# A minibinder at the sheet edge of an O-methyltransferase

The binder covered an exposed β-strand of an O-methyltransferase from Pseudomonadota, together with the helices on either side and the loops at its end. In the starting model of this 77-residue minibinder, strand 3 paired with the target strand, helix 1 lay against one flanking helix, and helix 2 reached toward the other side. All structures and binding outcomes described here were computed rather than measured.

Target sequence: MKEAMTMRLSELKDELARFGAENDGRETERGRRMLNITPDTGEFLSVLVRFGQARRVLEIGTSNGYSTLWLAEAAAAIDGHVTTLESADDKVAMARATFARSGLAAHITLVQRDAGLWLAQAADA

Starting binder sequence: MPRPRRGDVYLHGASEEVRAAARAYVEKVRASGEPERAPYVFLDRELGVLVVITPSMPEEEAERLAEQLARLLAARR

Each variant was made from the parent, meaning the best design up to that point, and compared with it. Residues belong to the binder unless marked as the target's.

## The loop before strand 2 and the paired strand

With R37→N in place, predicted binding was about the same as for the parent. Arginine had hydrogen-bonded to the backbone of target N36 and I37 and rested against target T38. The shorter asparagine kept only the bond to target N36. A new salt bridge between K28 and target D40 may have compensated. The parent kept R37.

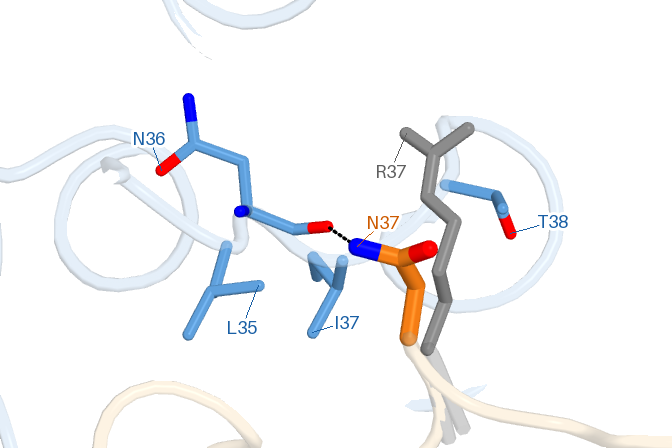
R37→N beside target N36, I37 and T38, with the old side chain gray, the new one orange and target residues blue. Throughout, dashed lines are the polar contacts of just the one model drawn; some don't hold up in repeat predictions, and the text doesn't count them.

L50→D was predicted to be favorable, and this variant became the parent. Aspartate stayed against target V57, exchanged target L48 for A54, and lost the backbone hydrogen bond to target R56. Nearby, L43 settled against target L48 and G52, while V41 left target L45. A charge is normally costly among nonpolar groups, and these contacts did not clearly explain the gain.

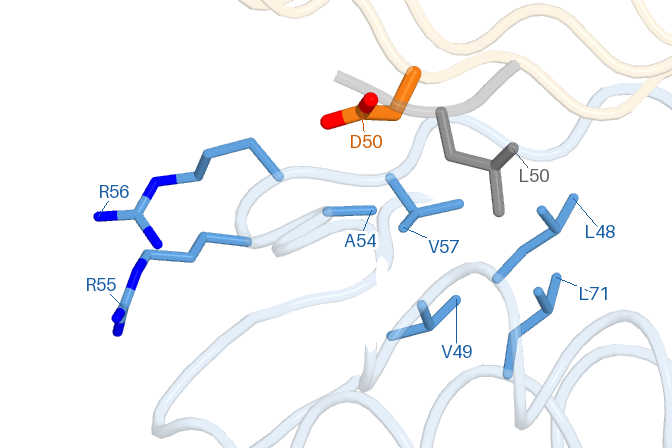
L50→D among target L48, A54, R56 and V57.

## The flanking helices and the turn before strand 3

In this binder, K28→R with L69→V boosted predicted binding, and both were carried forward. Neither old residue had held a steady contact in the parent. On helix 1, R28 now formed a salt bridge with target D40, and on helix 2, V69 met target L119. D50 also regained its backbone bond to target R56. Either the charge pairing or the nonpolar contact could have helped, since the changes were not tested separately.

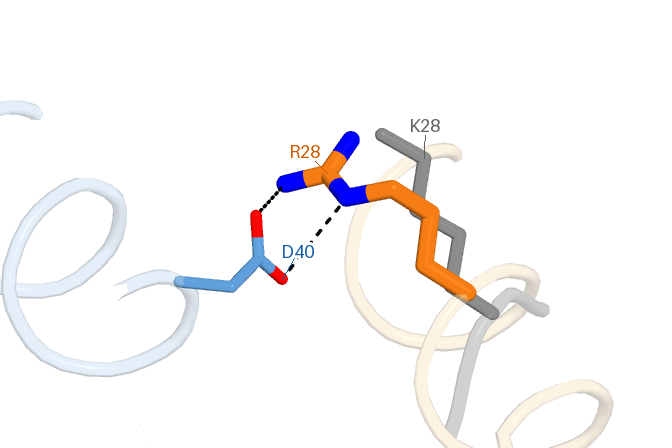
K28→R beside target D40.

Y25→R, in helix 1, weakened modelled binding and was dropped. Like tyrosine, arginine hydrogen-bonded to target T41 and lay against target F44, and it added a salt bridge to target D40. However, V18 lost target F51 and A22 lost target F44. The aromatic ring probably seated the helix in a way that an extra charge pair could not replace.

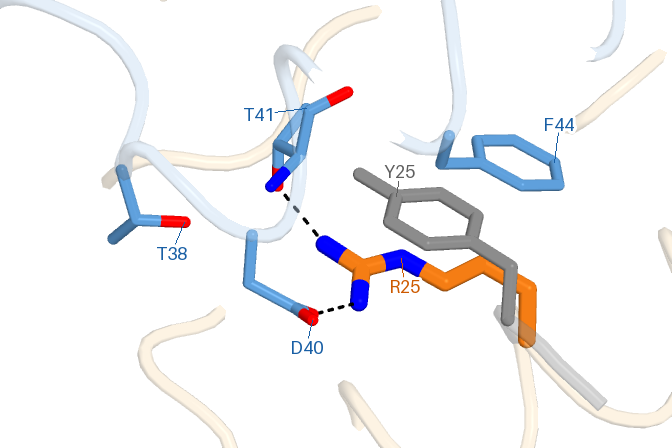
Y25→R near target D40, T41 and F44.

The variant with R45→D and G48→D was expected to bind on par with the parent, which stayed in place. D45 gave up arginine's hydrogen bond to target Q53 and only grazed target G52. At the start of strand 3, D48 kept the backbone pairing with target R56 and still bonded to the backbone of target R55, though no longer through its own main chain.

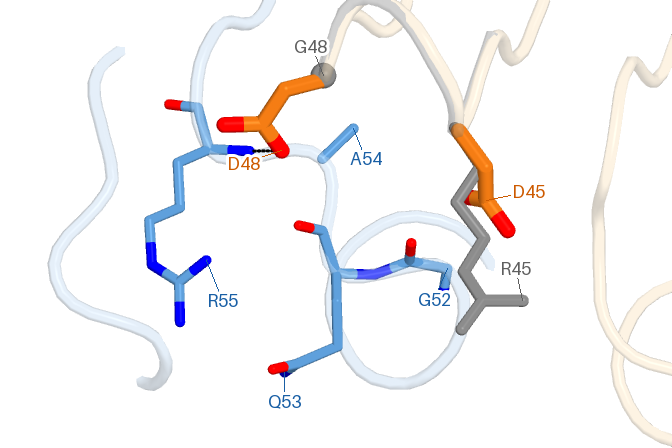
R45→D and G48→D beside target G52, Q53, A54 and R55.

With Y25→T in place, computed binding was weaker than for the parent. Threonine still touched target F44 but lost both the packing and the hydrogen bond at target T41, and the salt bridge from R28 to target D40 disappeared. Together with the arginine result, this suggested that the site suited tyrosine's combination of reach and a flat ring. Y25 stayed.

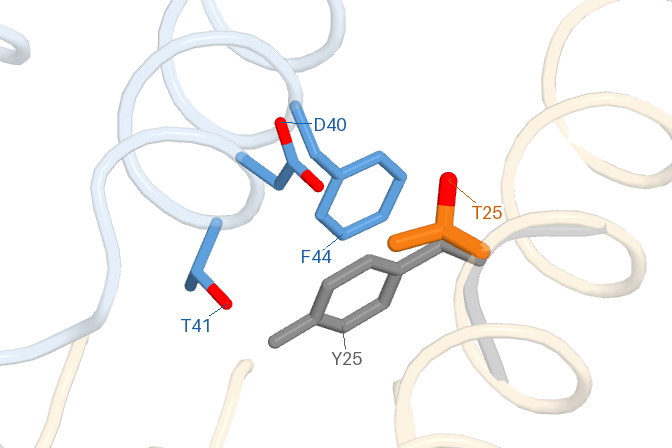
Y25→T near target D40, T41 and F44.

A21→L had no appreciable predicted effect and was not kept. Alanine in helix 1 had only brushed target F44 and V47, whereas leucine reached target F51. R76 also came near the like-charged target R56, which may have offset the added nonpolar contact.

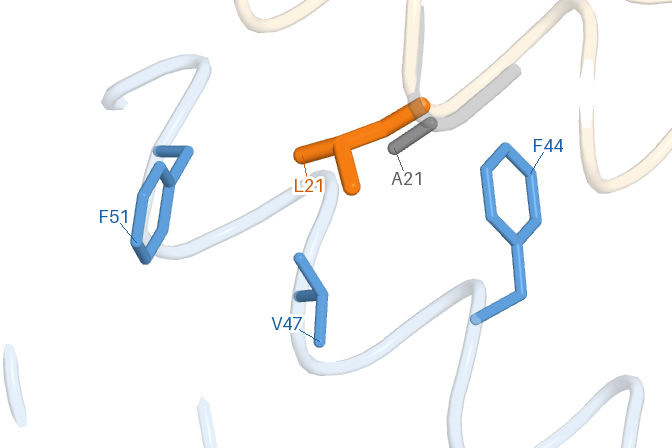
A21→L facing target F44, V47 and F51.

In this binder, R45→L did not appreciably alter predicted binding, and arginine stayed. Leucine gave up the hydrogen bond to target Q53 and lay against target G52, which L43 no longer touched. As aspartate had also been tolerated here, the bond to target Q53 seemed to contribute little.

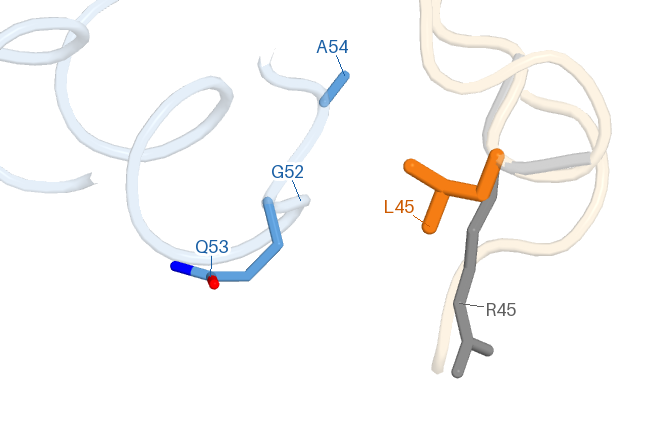
R45→L beside target G52, Q53 and A54.

L72→F, in helix 2, weakened computed binding and was set aside. Leucine had spanned target L119 and A123, but phenylalanine held only the latter. V69 also left target L119, and both V49's packing and D50's backbone bond at target R56 were lost. The bulkier ring may have shifted the helix enough to disturb the neighboring strand.

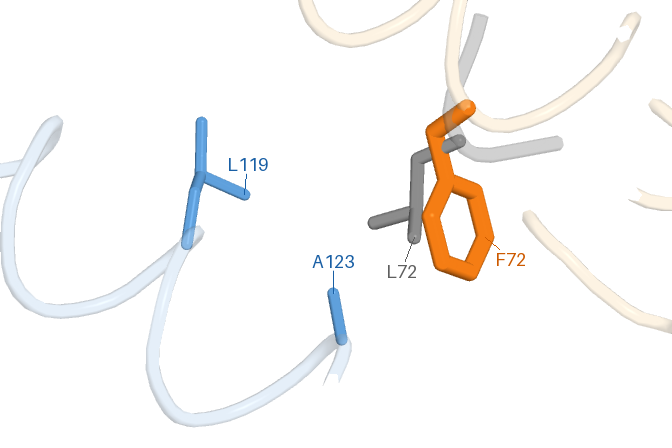
L72→F against target L119 and A123.

## The central sheet and its loops

The P55→Y variant was expected to bind more weakly than the parent and was dropped. Tyrosine kept the backbone hydrogen bond to target R30 but leaned on target L35 instead of I37. Its neighbors loosened: T54 no longer nestled against target G61, and S56 lost its bonds to target R30 and G61. The large ring probably distorted this loop after strand 3.

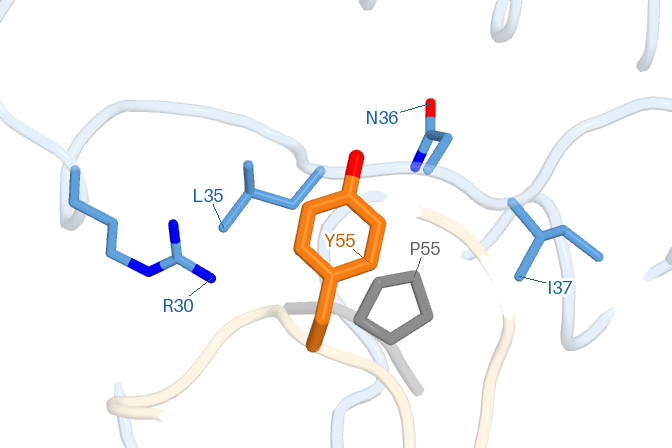
P55→Y among target R30, L35 and I37.

With V41→L and L47→D in place, predicted binding was weaker than for the parent, so neither was kept. In strand 2, L41 added target F44 to valine's contact with target L45, while D47 lost leucine's marginal touch on target R56. Elsewhere, V18, L43 and R45 lost their packing against target F51, G52 and Q53, respectively. Crowding at position 41 was plausible, but could not be separated from the effect of the new charge.

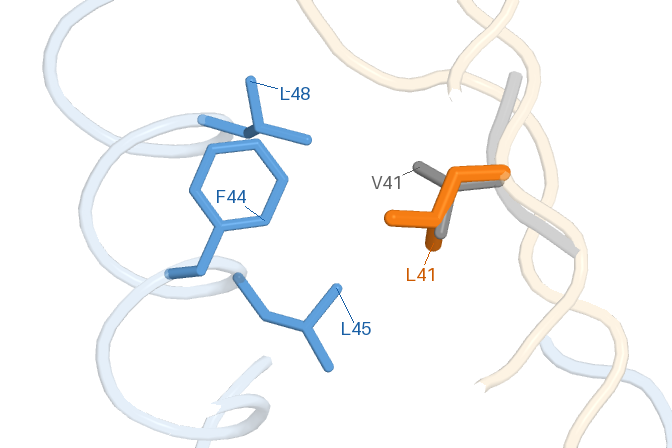
V41→L beside target F44, L45 and L48.

D50→L was favorable in the predictions and gave the next parent. Leucine kept the backbone bonds to target R56 and L58 and the contact with target V57, and took over target L48 from L43. P39 also gained target I37. A nonpolar side chain made chemical sense here, yet the opposite change had also been favored earlier. The preference may have depended on R28 and V69, which had arrived in between, but the contacts did not settle this.

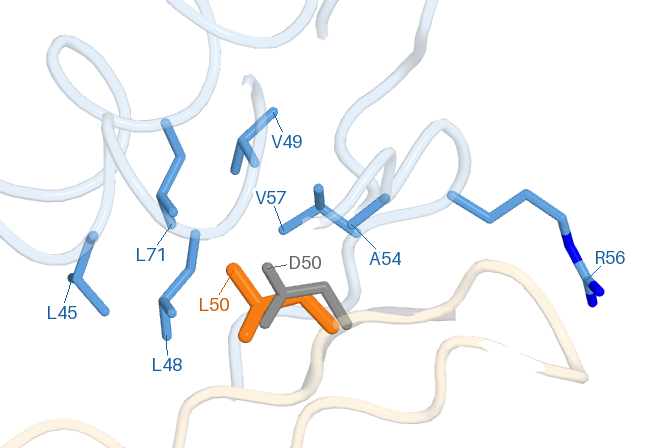
D50→L among target L48, A54, R56 and V57.

In this binder, A21→L with S56→F left predicted binding essentially unaltered, and neither was carried forward. This time L21, like alanine, only skimmed target F44 and V47. F56 kept the backbone bond to target R30 and spread over target L35, S63, E86 and K91, but lost serine's bond to target G61. Covering a largely polar patch with a ring may have gained no more than it cost.

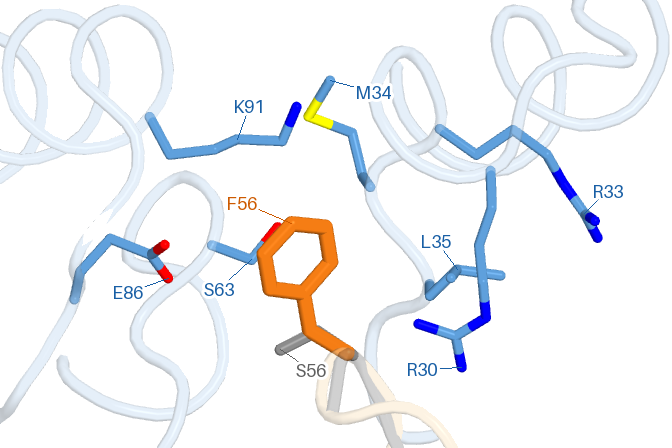
S56→F near target R30, L35, S63, E86 and K91.

T54→R and P58→W, both in the loop after strand 3, together weakened modelled binding and were discarded. R54 kept the main-chain pairing with target I60 and reached target S63, but lost threonine's additional bond to target I60 and its contact with target E59. W58 scarcely met target R30, where proline had rested. P55, S56 and M57 also lost contacts, suggesting that the added bulk disrupted the loop, though neither change was isolated.

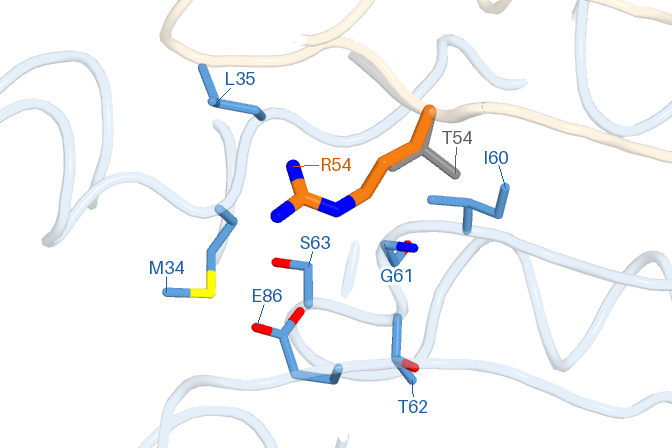
T54→R beside target I60, G61 and S63.

The variant with L43→Y and P55→A was expected to bind on par with the parent and was not adopted. Tyrosine extended leucine's contact with target G52 to target L48 and A54, and hydrogen-bonded to the backbone of target G52. Alanine lost proline's contact with target I37, while S56 and P58 let go of target R30. Gains on the strand may have balanced losses in the loop.

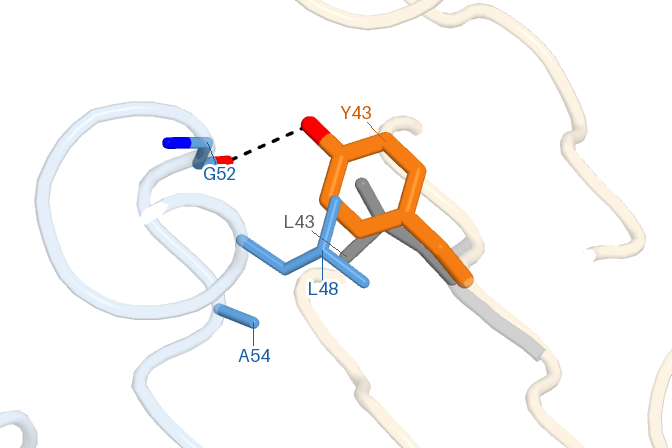
L43→Y against target L48, G52 and A54.

With P39→W in place, computed binding was weaker than for the parent, and proline stayed. Tryptophan kept target I37 and reached target L45 and S67, but left target T41. Y25 lost its hydrogen bond to that threonine, and R37 lost its hold on target I37 and T38. The large ring seemed to gain its own contacts at its neighbors' expense.

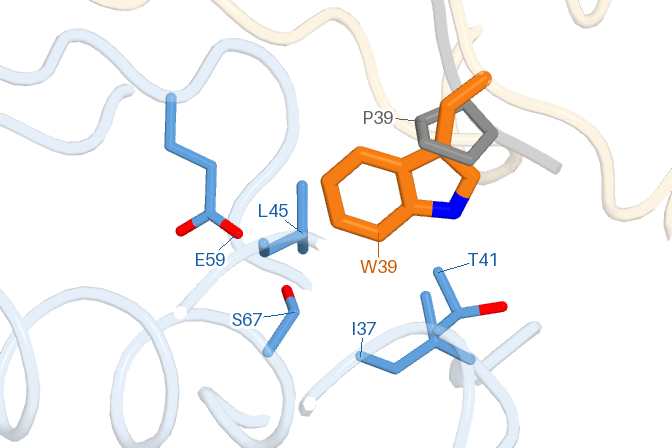
P39→W among target I37, T41, L45 and S67.

M57→P was predicted to have essentially no effect and was not kept. Proline preserved methionine's backbone bond to target R30 and its contacts with target I60 and G61, which probably explained the tolerance. Around it, gains and losses were mixed: P55 met target L35, for example, while P39 left target I37.

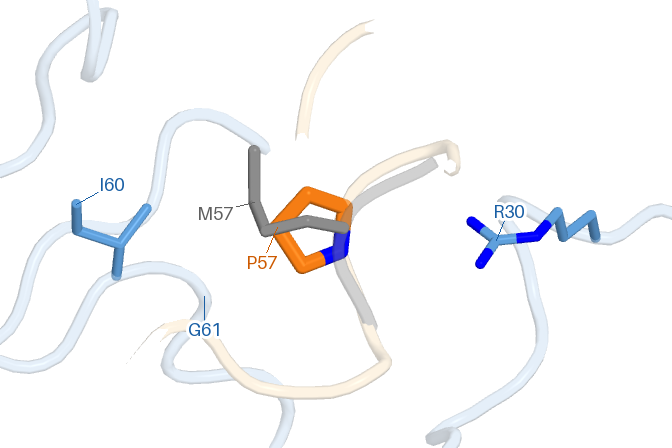
M57→P beside target R30, I60 and G61.

## Along helix 2

In this binder, L65→V did not noticeably alter modelled binding, so leucine remained. Leucine had touched target A115, whereas valine met target I60, and Q68 gained a hydrogen bond to the backbone of target G116. One nonpolar contact apparently served about as well as the other.

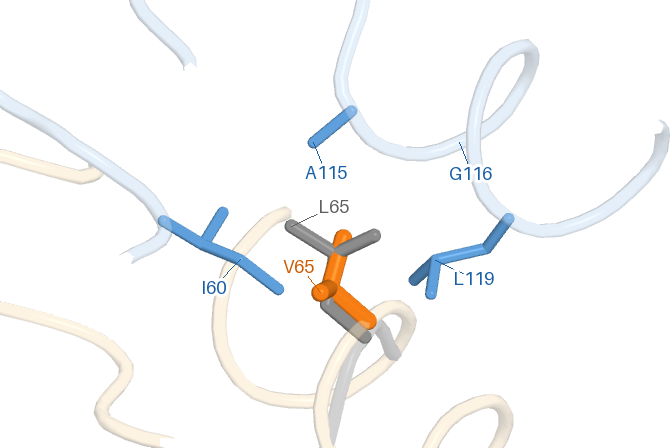
L65→V near target I60, A115, G116 and L119.

A70→E, further along helix 2, left predicted binding about where it was and was not adopted. Neither alanine nor glutamate made a lasting contact with the target, consistent with a position outside the interface. The bond from Q68 to target G116 appeared again without evident benefit.

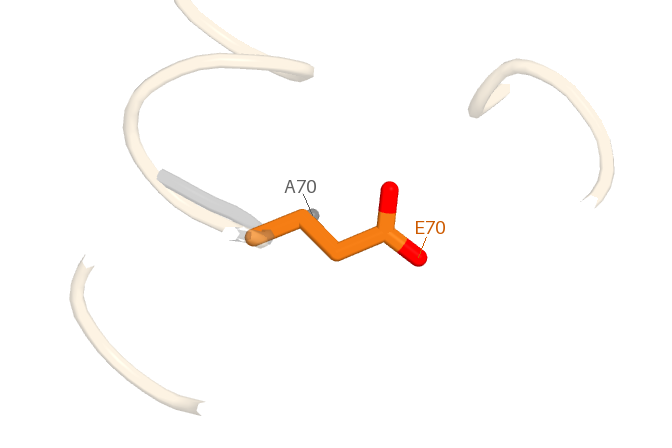
A70→E, with no target residue close enough to be drawn.

## The whole interface

The best design overall was the parent established by D50→L. Because position 50 had returned to leucine, it differed from the start only by K28→R and L69→V. Its predicted binding was far better than that of the start, and its interface was modelled with confidence.

Final binder sequence: MPRPRRGDVYLHGASEEVRAAARAYVERVRASGEPERAPYVFLDRELGVLVVITPSMPEEEAERLAEQVARLLAARR

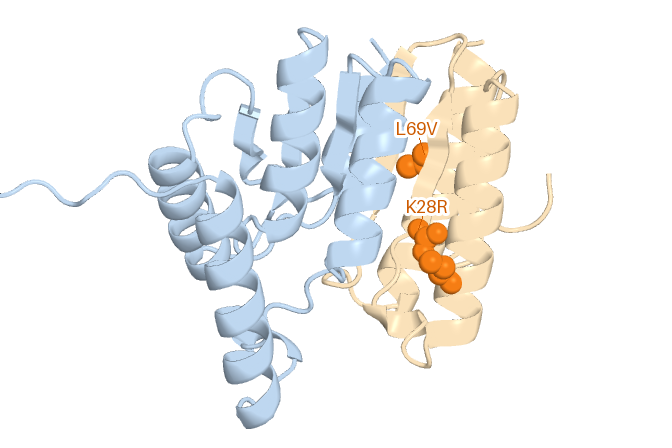
The final complex, with the target pale blue, the binder pale orange and the side chains that differ from the start, R28 and V69, as orange spheres.

The predictions favored a binder built around a paired strand, with the backbone of G48, L50, V52 and T54 bonded along target R55 to I60. Nonpolar side chains at 41, 50 and 52 covered target L45, L48, V57 and L71, although leucine was preferred over aspartate at 50 only once R28 and V69 were present.

On helix 1, the favored arrangement was tyrosine at 25 against target T41 and F44, with arginine at 28 facing target D40. On helix 2, it was aliphatic side chains of modest size, with V69 at target L119 and L72 at target A123. R28 and V69 shared the credit for their predicted gain. In the loops, the models favored keeping compact residues such as P39, T54 and P55.

The changes to avoid, by these predictions, were arginine or threonine at 25, large aromatic rings at 39, 55 or 72, and the pairs V41→L with L47→D and T54→R with P58→W. Positions 21, 37, 45, 57, 65 and 70 tolerated the single changes tried without benefit. Larger side chains often made new contacts while their neighbors lost old ones, so the predictions favored side chains that fitted without disturbing the surrounding interface.